# Reading an antibody interface on SMYD2

The antibody Fv studied here covered a largely helical surface of the N-lysine methyltransferase SMYD2 from Myotis brandtii, where acidic glutamates lie beside nonpolar side chains. All structures and binding effects are model predictions, and experiments might show something different.

Target sequence: MCGHFPQDKAKVKIRKLNDPPKAEAIRDMVRYARNVIEEFRRAKHYKYILDSWGEFTCMSELLEICELSQEKMSSVFEDSNVYMLHMMYQAMGVCLYIQDWEGALRYGQKIIKPYR

Starting Fv: VH: QVQLVQSGAEVKKPGSSVKVSCKASGGIYNLPKLGWVRQAPGQGLEWVGSVWIRVGVPNYARKFQGRVTITADKSSNIAYMELTSLRFEDTAVYYCARTRSYLSSSSRAHPYAVMDVWGQGTTVTVSS VL: QSALTQPPSASGSPGQSVTISCTGTYNDDGYYDYISWYQQHAGKVPKLMIFENSKRPSGVPDRFSGSKSGNTASLTVSGLQAEDEADYYCSSYVTSTYTFVFGGGTKLTVL

Structure prediction before any mutation:
């Protein structure tokens, strides 16, 4: 029932702020990130057995969730943060599954960038 | 058949905030994605934003970024759209709508989405 | 530029056919590949009439048809009836940003 045509490489931004985020903002974003990871894990586990992440879940919607959550988290976390890397890894996996080789390469390059 | 029911009309002063609720007949957490659309008097439809309900991942139109928050509360099973720093031009009917993805039948299998079930709308009037 | 452009009004007599256009500004991503159409009677909520350029949801009469050629989508209402008098909006889902866009709307008048 779905597929995704991945587009914009510029969506992933390195966070550049002069002021560090406040402790409350960090705590709130950690709570958010943990919830996204848990719910995404459940959706991914059931994507072939259940249609029940609401009335539908497809791989393009999983990729949308990955990219939107990264954008939200990037307001607080740098790309090297463990939560950012986790969602990039998930996005790469979705891209590989749907045979979006360009997207998979793009995320693969982002994941290894902090180690170069 | 899913039905969406919204909270009642609101009259607000400039600079204040409004929070509109949206309930689904089987509970909001049975929906994957919910959109919000507004319509000012005599004007067209304008997308405000959406949220993936269970994961809590929102997306907002650029025009509303920073003033809108779209959420769902698991304990009450209700979705909300909150708009802050209200202006006179925010006077509109605000709709919630179920967002549904489809896979195109073209050779590229291109995804797309529509809003196929709409709430009755909530009139928000901003006046002094 | 992601606006969808519609004429502000259209009209026809009962039994005639009327076509409403929806033209997208081209961009590098082809954001407007798939157009949907919504009907809104005065004082009522919008209703999905056409999706994927030309498909009808269950319950929409076949006198409503859609097509797309290049950057212009069309909604055709044949056998025009008085109850077809409404506002019609085209819409698209922009996959590069995961956003919805609506056209400005067309008021269809049945003469």
């Amino acid at each position: 029932m779905c597929g995704h045509f991945p587009q914009d490489k510029a969506k992933v931004k390195i966070r550049k702020l002069n002021d560090p985020p406040k402790a409350e903002a960090i705590r709130d974003m950690v709570r958010y990130a943990r919830n996204v990871i848990e719910e995404f894990r459940r959706a991914k586990h059931y994507k072939y057995i259940l249609d029940s992440w609401g009335e539908f879940t497809c791989m393009s919607e999983l990729l949308e969730i990955c990219e939107l959550s990264q954008e939200k988290m990037s307001s607080v976390f740098e790309d090297s943060n463990v939560y950012m890397l986790h969602m990039m890894y998930q996005a790469m996996g979705v891209c590989l599954y749907i045979q979006d080789w360009e997207g998979a390469l793009r995320y693969g390059q982002k994941i290894i960038k902090p180690y170069r | 058949q899913v039905q969406l029911v919204q909270s009642g009309a609101e009259v607000k002063k400039p600079g204040s905030s409004v929070k509109v609720s949206c309930k689904a007949s089987g509970g909001i957490y049975n929906l994957p994605k919910l959109g919000w659309v507004r319509q000012a008097p005599g004007q067209g439809l304008e997308w405000v934003g959406s949220v993936w309900i269970r994961v809590g991942v929102p997306n907002y139109a650029r025009k509303f970024q920073g003033r809108v928050t779209i959420t769902a509360d698991k304990s009450s099973n209700i979705a909300y759209m909150e708009l802050t720093s209200l202006r006179f031009e925010d006077t509109a009917v605000y709709y919630c709508a179920r967002t549904r993805s489809y896979l195109s039948s073209s050779s590229r299998a291109h995804p797309y989405a529509v809003m196929d079930v709409w709430g009755q709308g909530t009139t928000v009037t901003v006046s002094s | 530029q992601s606006a969808l452009t519609q004429p502000p009004s259209a009209s026809g007599s009962p039994g005639q056919s009327v076509t409403i256009s929806c033209t997208g500004t081209y961009n590098d991503d082809g954001y407007y590949d798939y157009i949907s159409w919504y009907q809104q009677h005065a004082g009522k909520v919008p209703k999905l009439m056409i999706f994927e350029n030309s498909k009808r949801p269950s319950g929409v009469p076949d006198r409503f048809s859609g097509s797309k050629s290049g950057n212009t989508a069309s909604l055709t209402v044949s056998g025009l009836q008085a109850e077809d008098e409404a506002d019609y909006y085209c819409s698209s889902y922009v996959t590069s940003t995961y956003t919805f866009v609506f056209g400005g709307g067309t008021k269809l008048t049945v003469l």

Residues are numbered sequentially along each chain, not by an antibody numbering scheme. Each variant was built on and compared with the baseline, the best design up to that point.

## 1. Heavy Val57Ile and Pro111Tyr

Heavy Val57 in CDR-H2 rested against target Tyr32, Val36, Leu68 and Ser69, while heavy Pro111 in CDR-H3 touched target Ser60. The pair was predicted to be neutral and was not kept. In a shifted pose, Ile57 exchanged target Val36 for Ile65, and Tyr111 hydrogen-bonded to target Glu64. Either both substitutions mattered little or their effects cancelled.

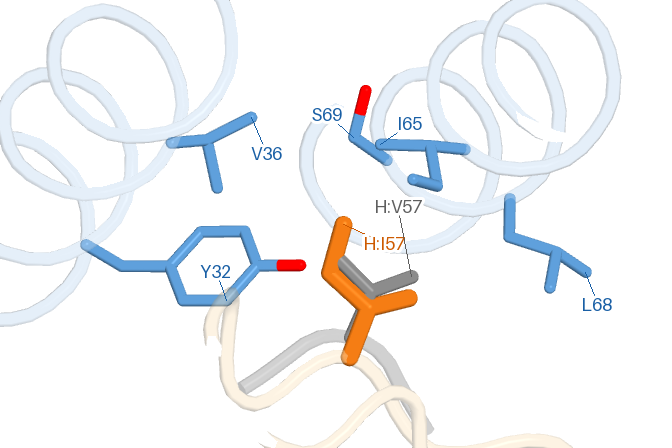
Heavy Val57Ile near target Tyr32, Val36, Ile65 and Leu68, with the old side chain gray, the new one orange and target residues blue. The close-ups each come from a single predicted structure, whose polar contacts are dashed; the text goes by what most predictions agree on, which may be fewer bonds.

## 2. Heavy Pro111Tyr

Heavy Pro111, beside target Ser60, was now replaced alone. Predicted affinity increased, making this the baseline. The antibody repositioned, and Tyr111 lay against target Ser60 and Glu61 while hydrogen-bonding to Glu64. Its reach and hydroxyl, both beyond what proline offers, probably explain the gain, which Ile57 had apparently offset.

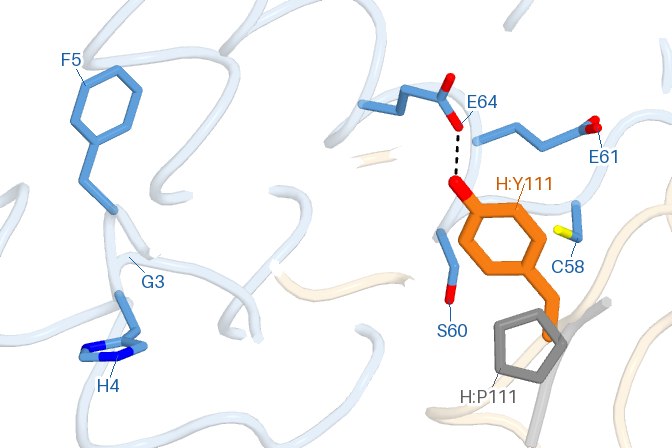
Heavy Pro111Tyr with target Ser60, Glu61 and Glu64.

## 3. Heavy Leu31Ile

Heavy Leu31 in CDR-H1 had no lasting contact with the target. Its isomer was predicted to be neutral, so leucine stayed. Ile31 made no lasting contact either, leaving the altered branching little to act on.

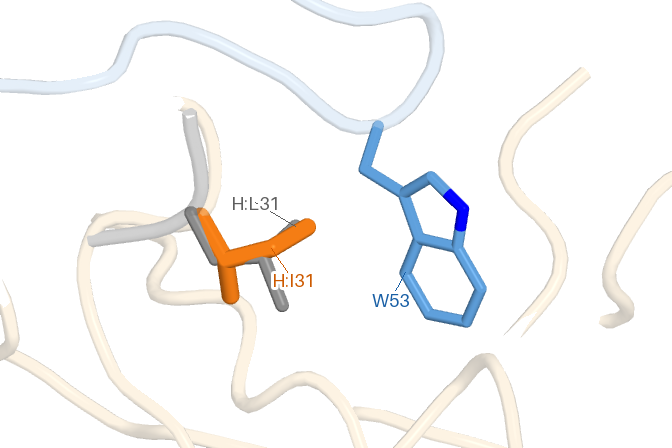
Heavy Leu31Ile with target Trp53.

## 4. Heavy Trp52Phe and Leu103Asp

Heavy Trp52 lay across target Glu61, Glu64 and Ile65 and hydrogen-bonded to Glu64; heavy Leu103 only grazed target Phe56. The variant gave a predicted gain, and both substitutions were carried forward. As the pose adjusted, Phe52 kept the same neighbors without the hydrogen bond, and Asp103 met target Cys58. Smaller side chains may have improved the fit, though neither was tested alone.

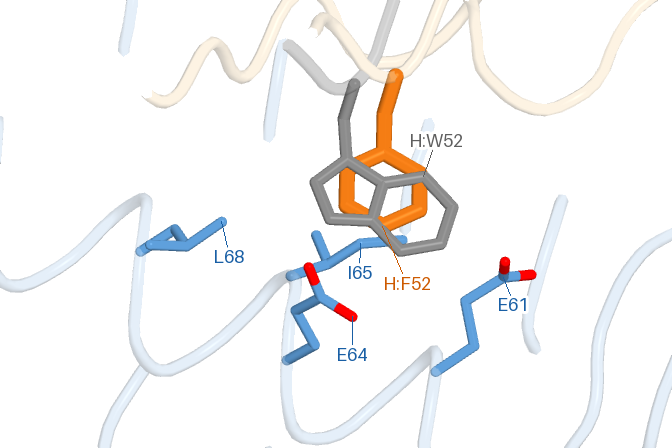
Heavy Trp52Phe with target Glu61, Glu64, Ile65 and Leu68.

## 5. Light Tyr93Asn and Thr95Ile

In CDR-L3, light Tyr93 hydrogen-bonded to target Glu64, whereas light Thr95 did not engage the target. A predicted loss left the baseline unchanged. The antibody moved, and neither new residue held a contact. Asparagine was probably too short to reach the carboxylate, although Ile95 may also have contributed.

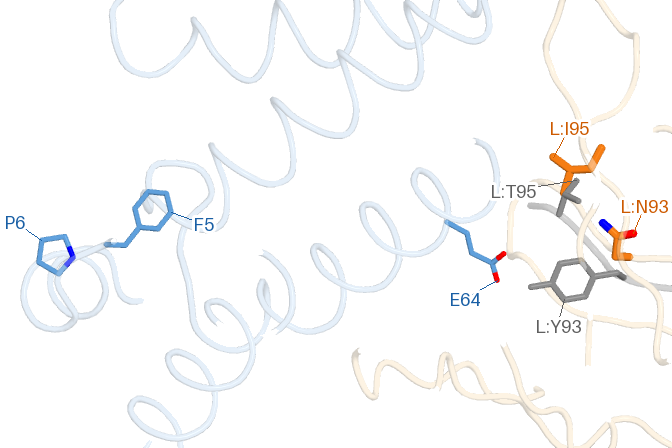
Light Tyr93Asn and Thr95Ile with target Phe5, Pro6 and Glu64.

## 6. Heavy Arg54Ser and light Asp29Gly

Heavy Arg54 formed a salt bridge with target Glu39 and touched Trp53, but sat near the positive charge of target Arg42. Light Asp29 had no stable target partner. Together the substitutions were predicted to be beneficial, and both entered the baseline.

Ser54 only brushed target Glu39, and light Gly29 remained unengaged. In the new pose, however, heavy Leu31 settled against target Ala43, Lys47 and Ile65. Relief of repulsion and this added packing may have outweighed the salt bridge, though the glycine's share is unknown.

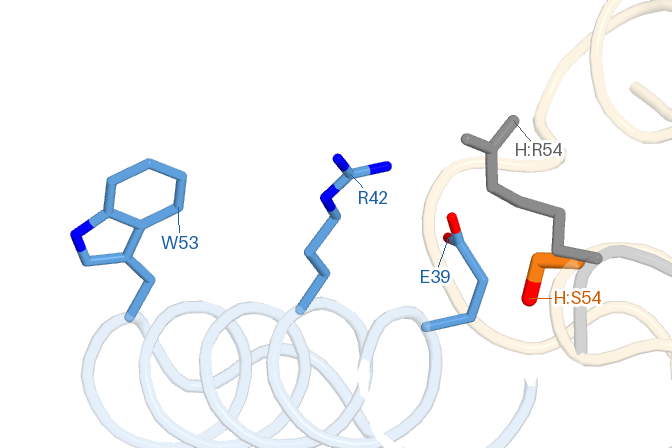
Heavy Arg54Ser with target Glu39, Arg42 and Trp53.

## 7. Heavy Tyr102Lys and light Tyr98Trp

Heavy Tyr102 leaned on target Phe56. Light Tyr98 covered target Glu64, Glu67 and Leu68, hydrogen-bonding to Glu67. Predicted affinity decreased, and both tyrosines stayed.

Lys102 moved to target Trp53 and Glu55, while Trp98 kept the tyrosine's contacts and added target Leu63. The accompanying displacement separated heavy Leu31 from target Lys47 and heavy Val57 from target Val36, which may have cost more than the larger ring supplied.

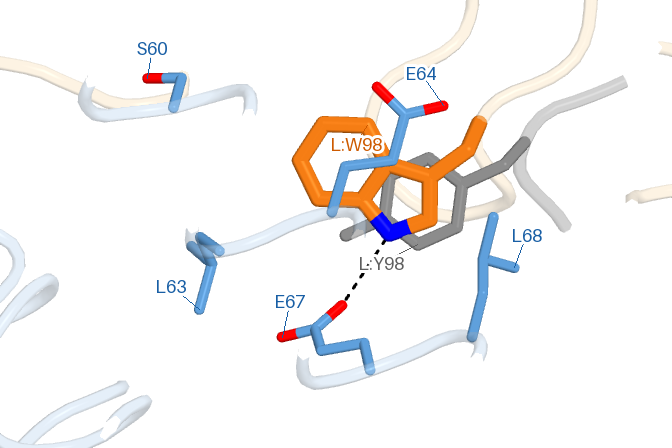
Light Tyr98Trp with target Leu63, Glu64, Glu67 and Leu68.

## 8. Heavy Phe52Tyr and Ser101Phe

Heavy Phe52 contacted target Glu61, Glu64 and Ile65, and heavy Ser101 touched target Cys58. This variant was predicted to be deleterious and was dropped. Tyr52 restored a hydrogen bond to target Glu64, and Phe101 spread onto target Glu61 and Glu64. Yet heavy Asp103 lost a hydrogen bond it had formed with target Ser60, and the Lys47 and Val36 contacts on the target again disappeared. Added bulk may have disturbed the surrounding fit.

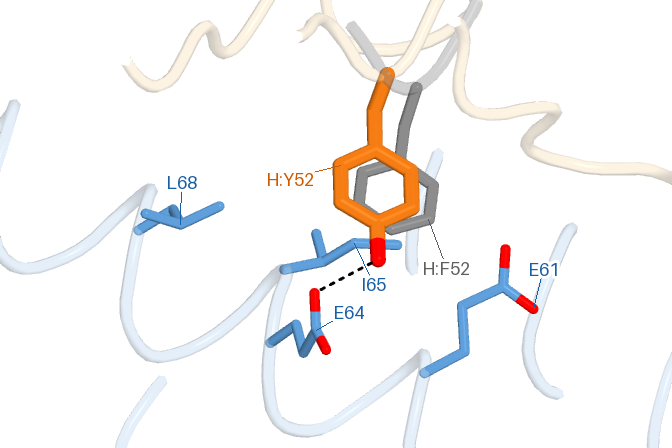
Heavy Phe52Tyr with target Glu61, Glu64 and Ile65.

## 9. Heavy Asn30Val

Heavy Asn30 sat against target Tyr46. Valine brought a predicted loss and was not retained. It kept that contact and added target Ala43, but heavy Leu31 left target Lys47, and heavy Val57 left target Val36 and Ser69. A branched side chain here may have unsettled its neighbors.

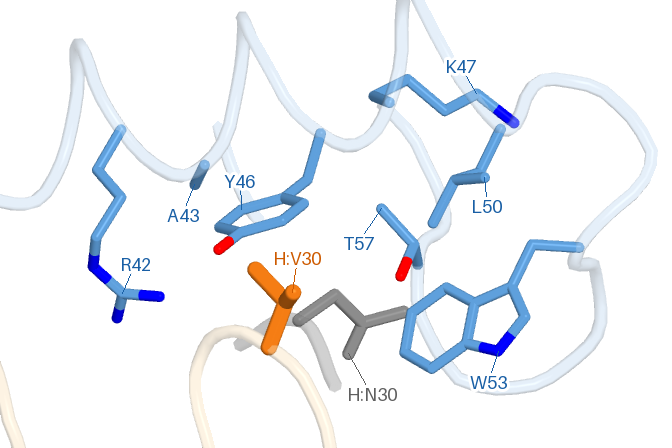
Heavy Asn30Val with target Ala43, Tyr46 and Lys47.

## 10. Heavy Tyr29Phe and Ser101Leu

Heavy Tyr29 also touched target Tyr46, while heavy Ser101 adjoined target Cys58. With both replaced, predicted affinity decreased, so the baseline stood. Phe29 lost hold of the target. Leu101 reached target Glu61, but heavy Tyr111 lost its packing there and heavy Asp103 its bond to target Ser60. Position 101 may have little spare room, though both enlargements came with a second substitution.

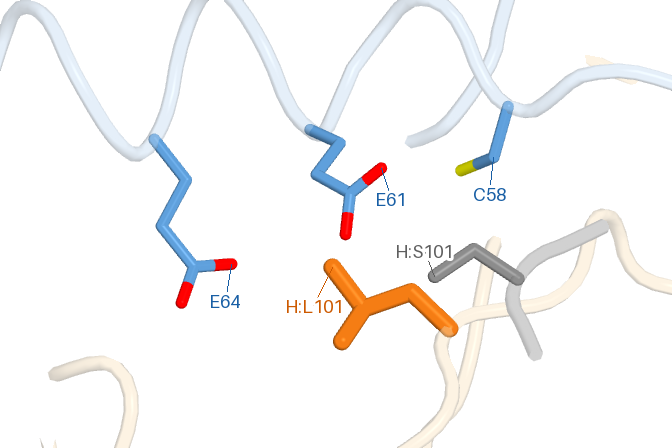
Heavy Ser101Leu with target Cys58, Glu61 and Glu64.

## 11. Light Asp33Glu

Light Asp33 in CDR-L1 made no persistent target contact. Lengthening it was predicted to be neutral, and aspartate remained. Glu33 carried the same charge and likewise found no partner. Heavy Tyr102 slipped off target Phe56 without evident cost.

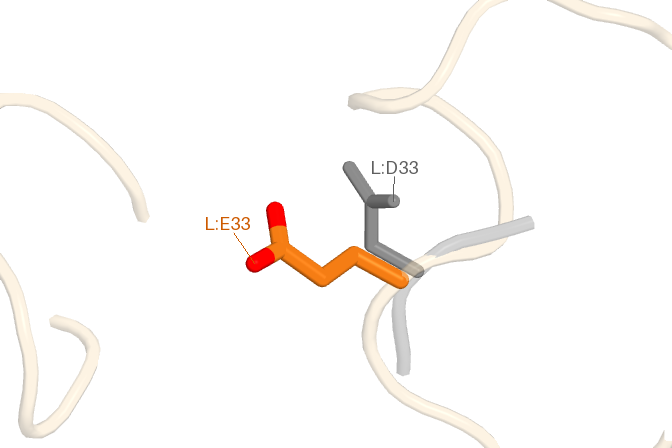
Light Asp33Glu, with no target residue near enough to draw.

## 12. Heavy Asp103Glu and light Tyr93His

Heavy Asp103 hydrogen-bonded to target Ser60, and light Tyr93 to target Glu64. The result was a predicted loss, and neither substitution was kept. In an altered pose, Glu103 merely skimmed target Cys58 and His93 had no lasting partner. Both bonds were gone, suggesting that similar polarity could not replace the original length and geometry.

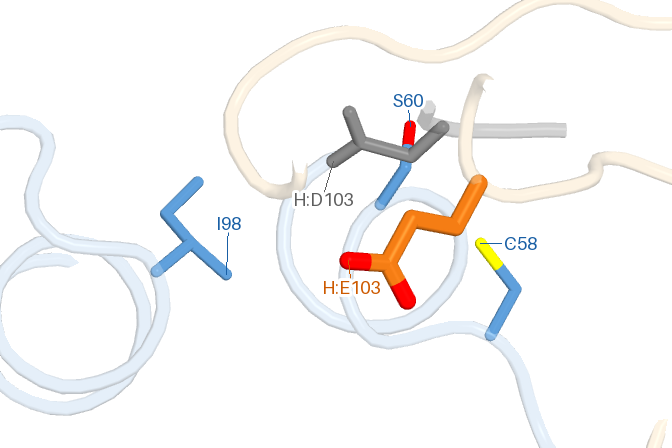
Heavy Asp103Glu with target Cys58, Ser60 and Ile98.

## 13. Heavy Pro58Arg and Tyr102Arg

Heavy Pro58 lightly touched target Tyr32, Leu68 and Lys72, and heavy Tyr102 rested on target Phe56. The arginines were predicted to be neutral and were not adopted. Arg102 preserved the Phe56 contact, while Arg58 approached the like charge of target Lys72. New interactions, including a salt bridge from heavy Arg108 to target Asp51, may have balanced that repulsion and the loss of heavy Asp103's hydrogen bond.

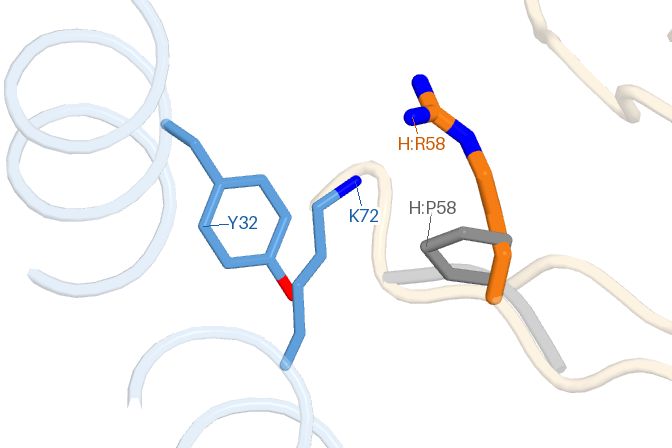
Heavy Pro58Arg with target Tyr32 and Lys72.

## 14. Heavy Arg108Lys

Heavy Arg108 formed a salt bridge with target Glu67 in the baseline. Although it conserved the charge, the substitution was predicted to be deleterious, and arginine stayed. Lys108 made no stable target contact, and packing against target Lys47 and Phe56 was lost elsewhere. Arginine's longer reach and broad guanidinium group probably engaged this surface more readily.

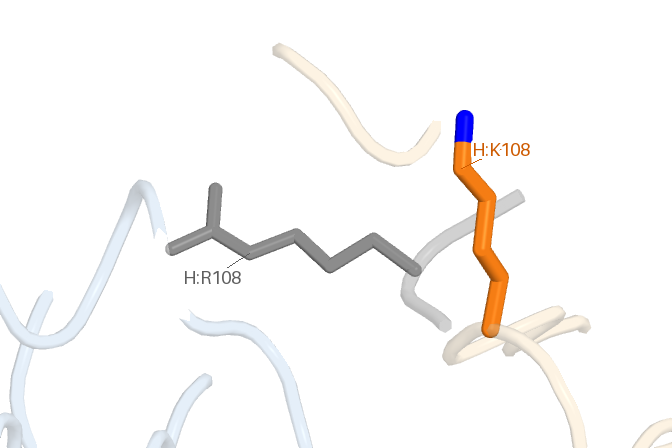
Heavy Arg108Lys, with the old binder overlaid on the new pose and no target residue close enough to draw.

## 15. Heavy Ser54Val and Pro58Thr

Heavy Ser54 had only glancing contact with target Glu39, as did heavy Pro58 with target Tyr32, Leu68 and Lys72. A predicted gain made this pair part of the baseline. Val54 nestled against target Glu39, Thr58 just reached target Leu68, and heavy Val55 gained a backbone hydrogen bond to target Asn35. Valine plausibly added packing without arginine's repulsion, but replacing the rigid proline may also have helped.

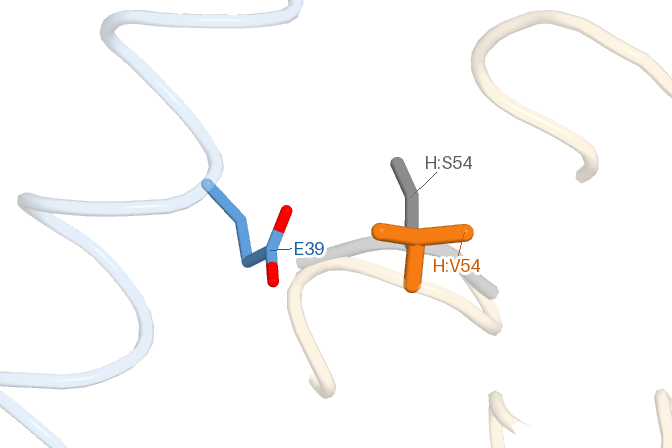
Heavy Ser54Val with target Glu39.

## 16. Heavy Val57Leu

Heavy Val57 occupied a hydrophobic patch formed by target Val36, Ile65 and Leu68. Leucine caused a large predicted loss and was rejected. Leu57 no longer touched target Val36, and neighboring heavy Val55 lost both its backbone bond to target Asn35 and its contact with Ile65. Isoleucine had also given up Val36, suggesting that this patch suits valine's compact shape.

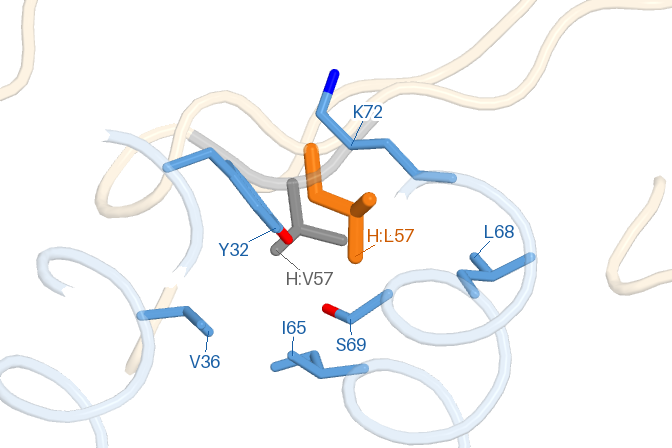
Heavy Val57Leu with target Val36, Ile65 and Leu68.

## 17. Heavy Gly56Tyr and Asp103Tyr

Heavy Gly56 grazed target Tyr32, while heavy Asp103 touched target Cys58 and hydrogen-bonded to Ser60. Predicted affinity decreased, and the variant was set aside. Tyr56 reached target Asn35, and Tyr103 bonded to the backbone of target Met59 instead of Ser60. Heavy Tyr102 left target Phe56, and heavy Tyr111 lost its packing against target Glu64. Either new ring may have crowded its loop.

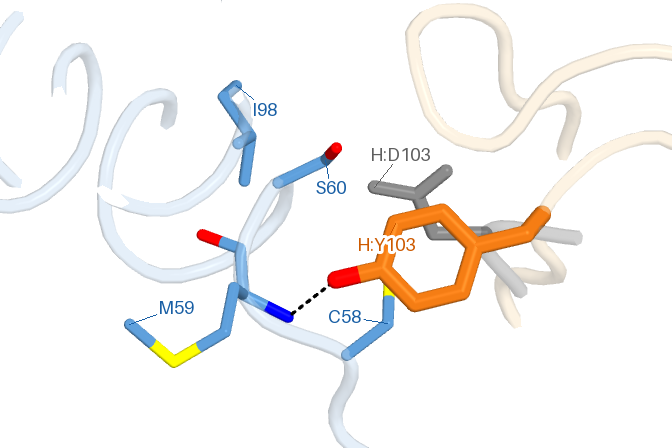
Heavy Asp103Tyr with target Cys58, Met59 and Ser60.

## What the target wants from a binder

Variant 15 was the best overall, with a confidently modelled interface and a large predicted gain over the start. It carried heavy Trp52Phe, Arg54Val, Pro58Thr, Leu103Asp and Pro111Tyr, plus light Asp29Gly.

Final Fv: VH: QVQLVQSGAEVKKPGSSVKVSCKASGGIYNLPKLGWVRQAPGQGLEWVGSVFIVVGVTNYARKFQGRVTITADKSSNIAYMELTSLRFEDTAVYYCARTRSYDSSSSRAHYYAVMDVWGQGTTVTVSS VL: QSALTQPPSASGSPGQSVTISCTGTYNDGGYYDYISWYQQHAGKVPKLMIFENSKRPSGVPDRFSGSKSGNTASLTVSGLQAEDEADYYCSSYVTSTYTFVFGGGTKLTVL

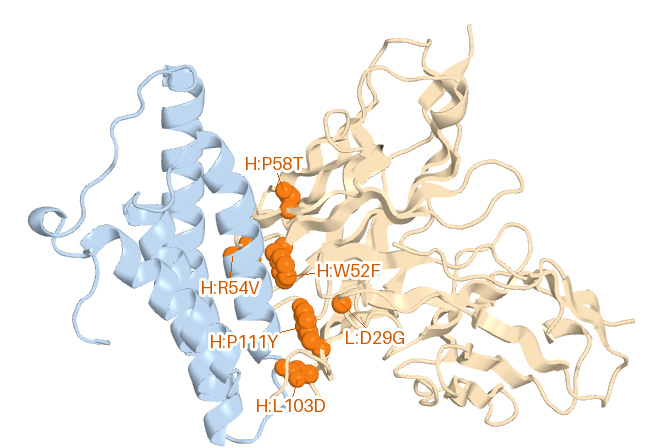
The final complex, with the target pale blue, the binder pale orange and side chains that differ from the start as orange spheres.

The predictions favor polar partners with enough reach for the target's glutamates. Heavy Lys33, heavy Tyr111 and light Tyr93 converged on target Glu64, while light Tyr98 bonded to target Glu67. Short polar residues suited the neighboring stretch, with heavy Ser101 at target Glu61 and heavy Asp103 at target Ser60. Arginine was preferred to lysine at heavy 108, although it finished against target Ile98 rather than in a salt bridge.

They also favor closely fitting nonpolar side chains around target Ile65: heavy Leu31, Phe52, Val55 and especially Val57, with heavy Val54 against target Glu39. The modelled results argue against enlarging heavy 57 and, less conclusively, against bulk at heavy 101 or 103, shorter residues at light 93, and positive charge at heavy 54 near target Arg42. New contacts repeatedly failed to pay when they came at the expense of packing against target Val36 or Lys47.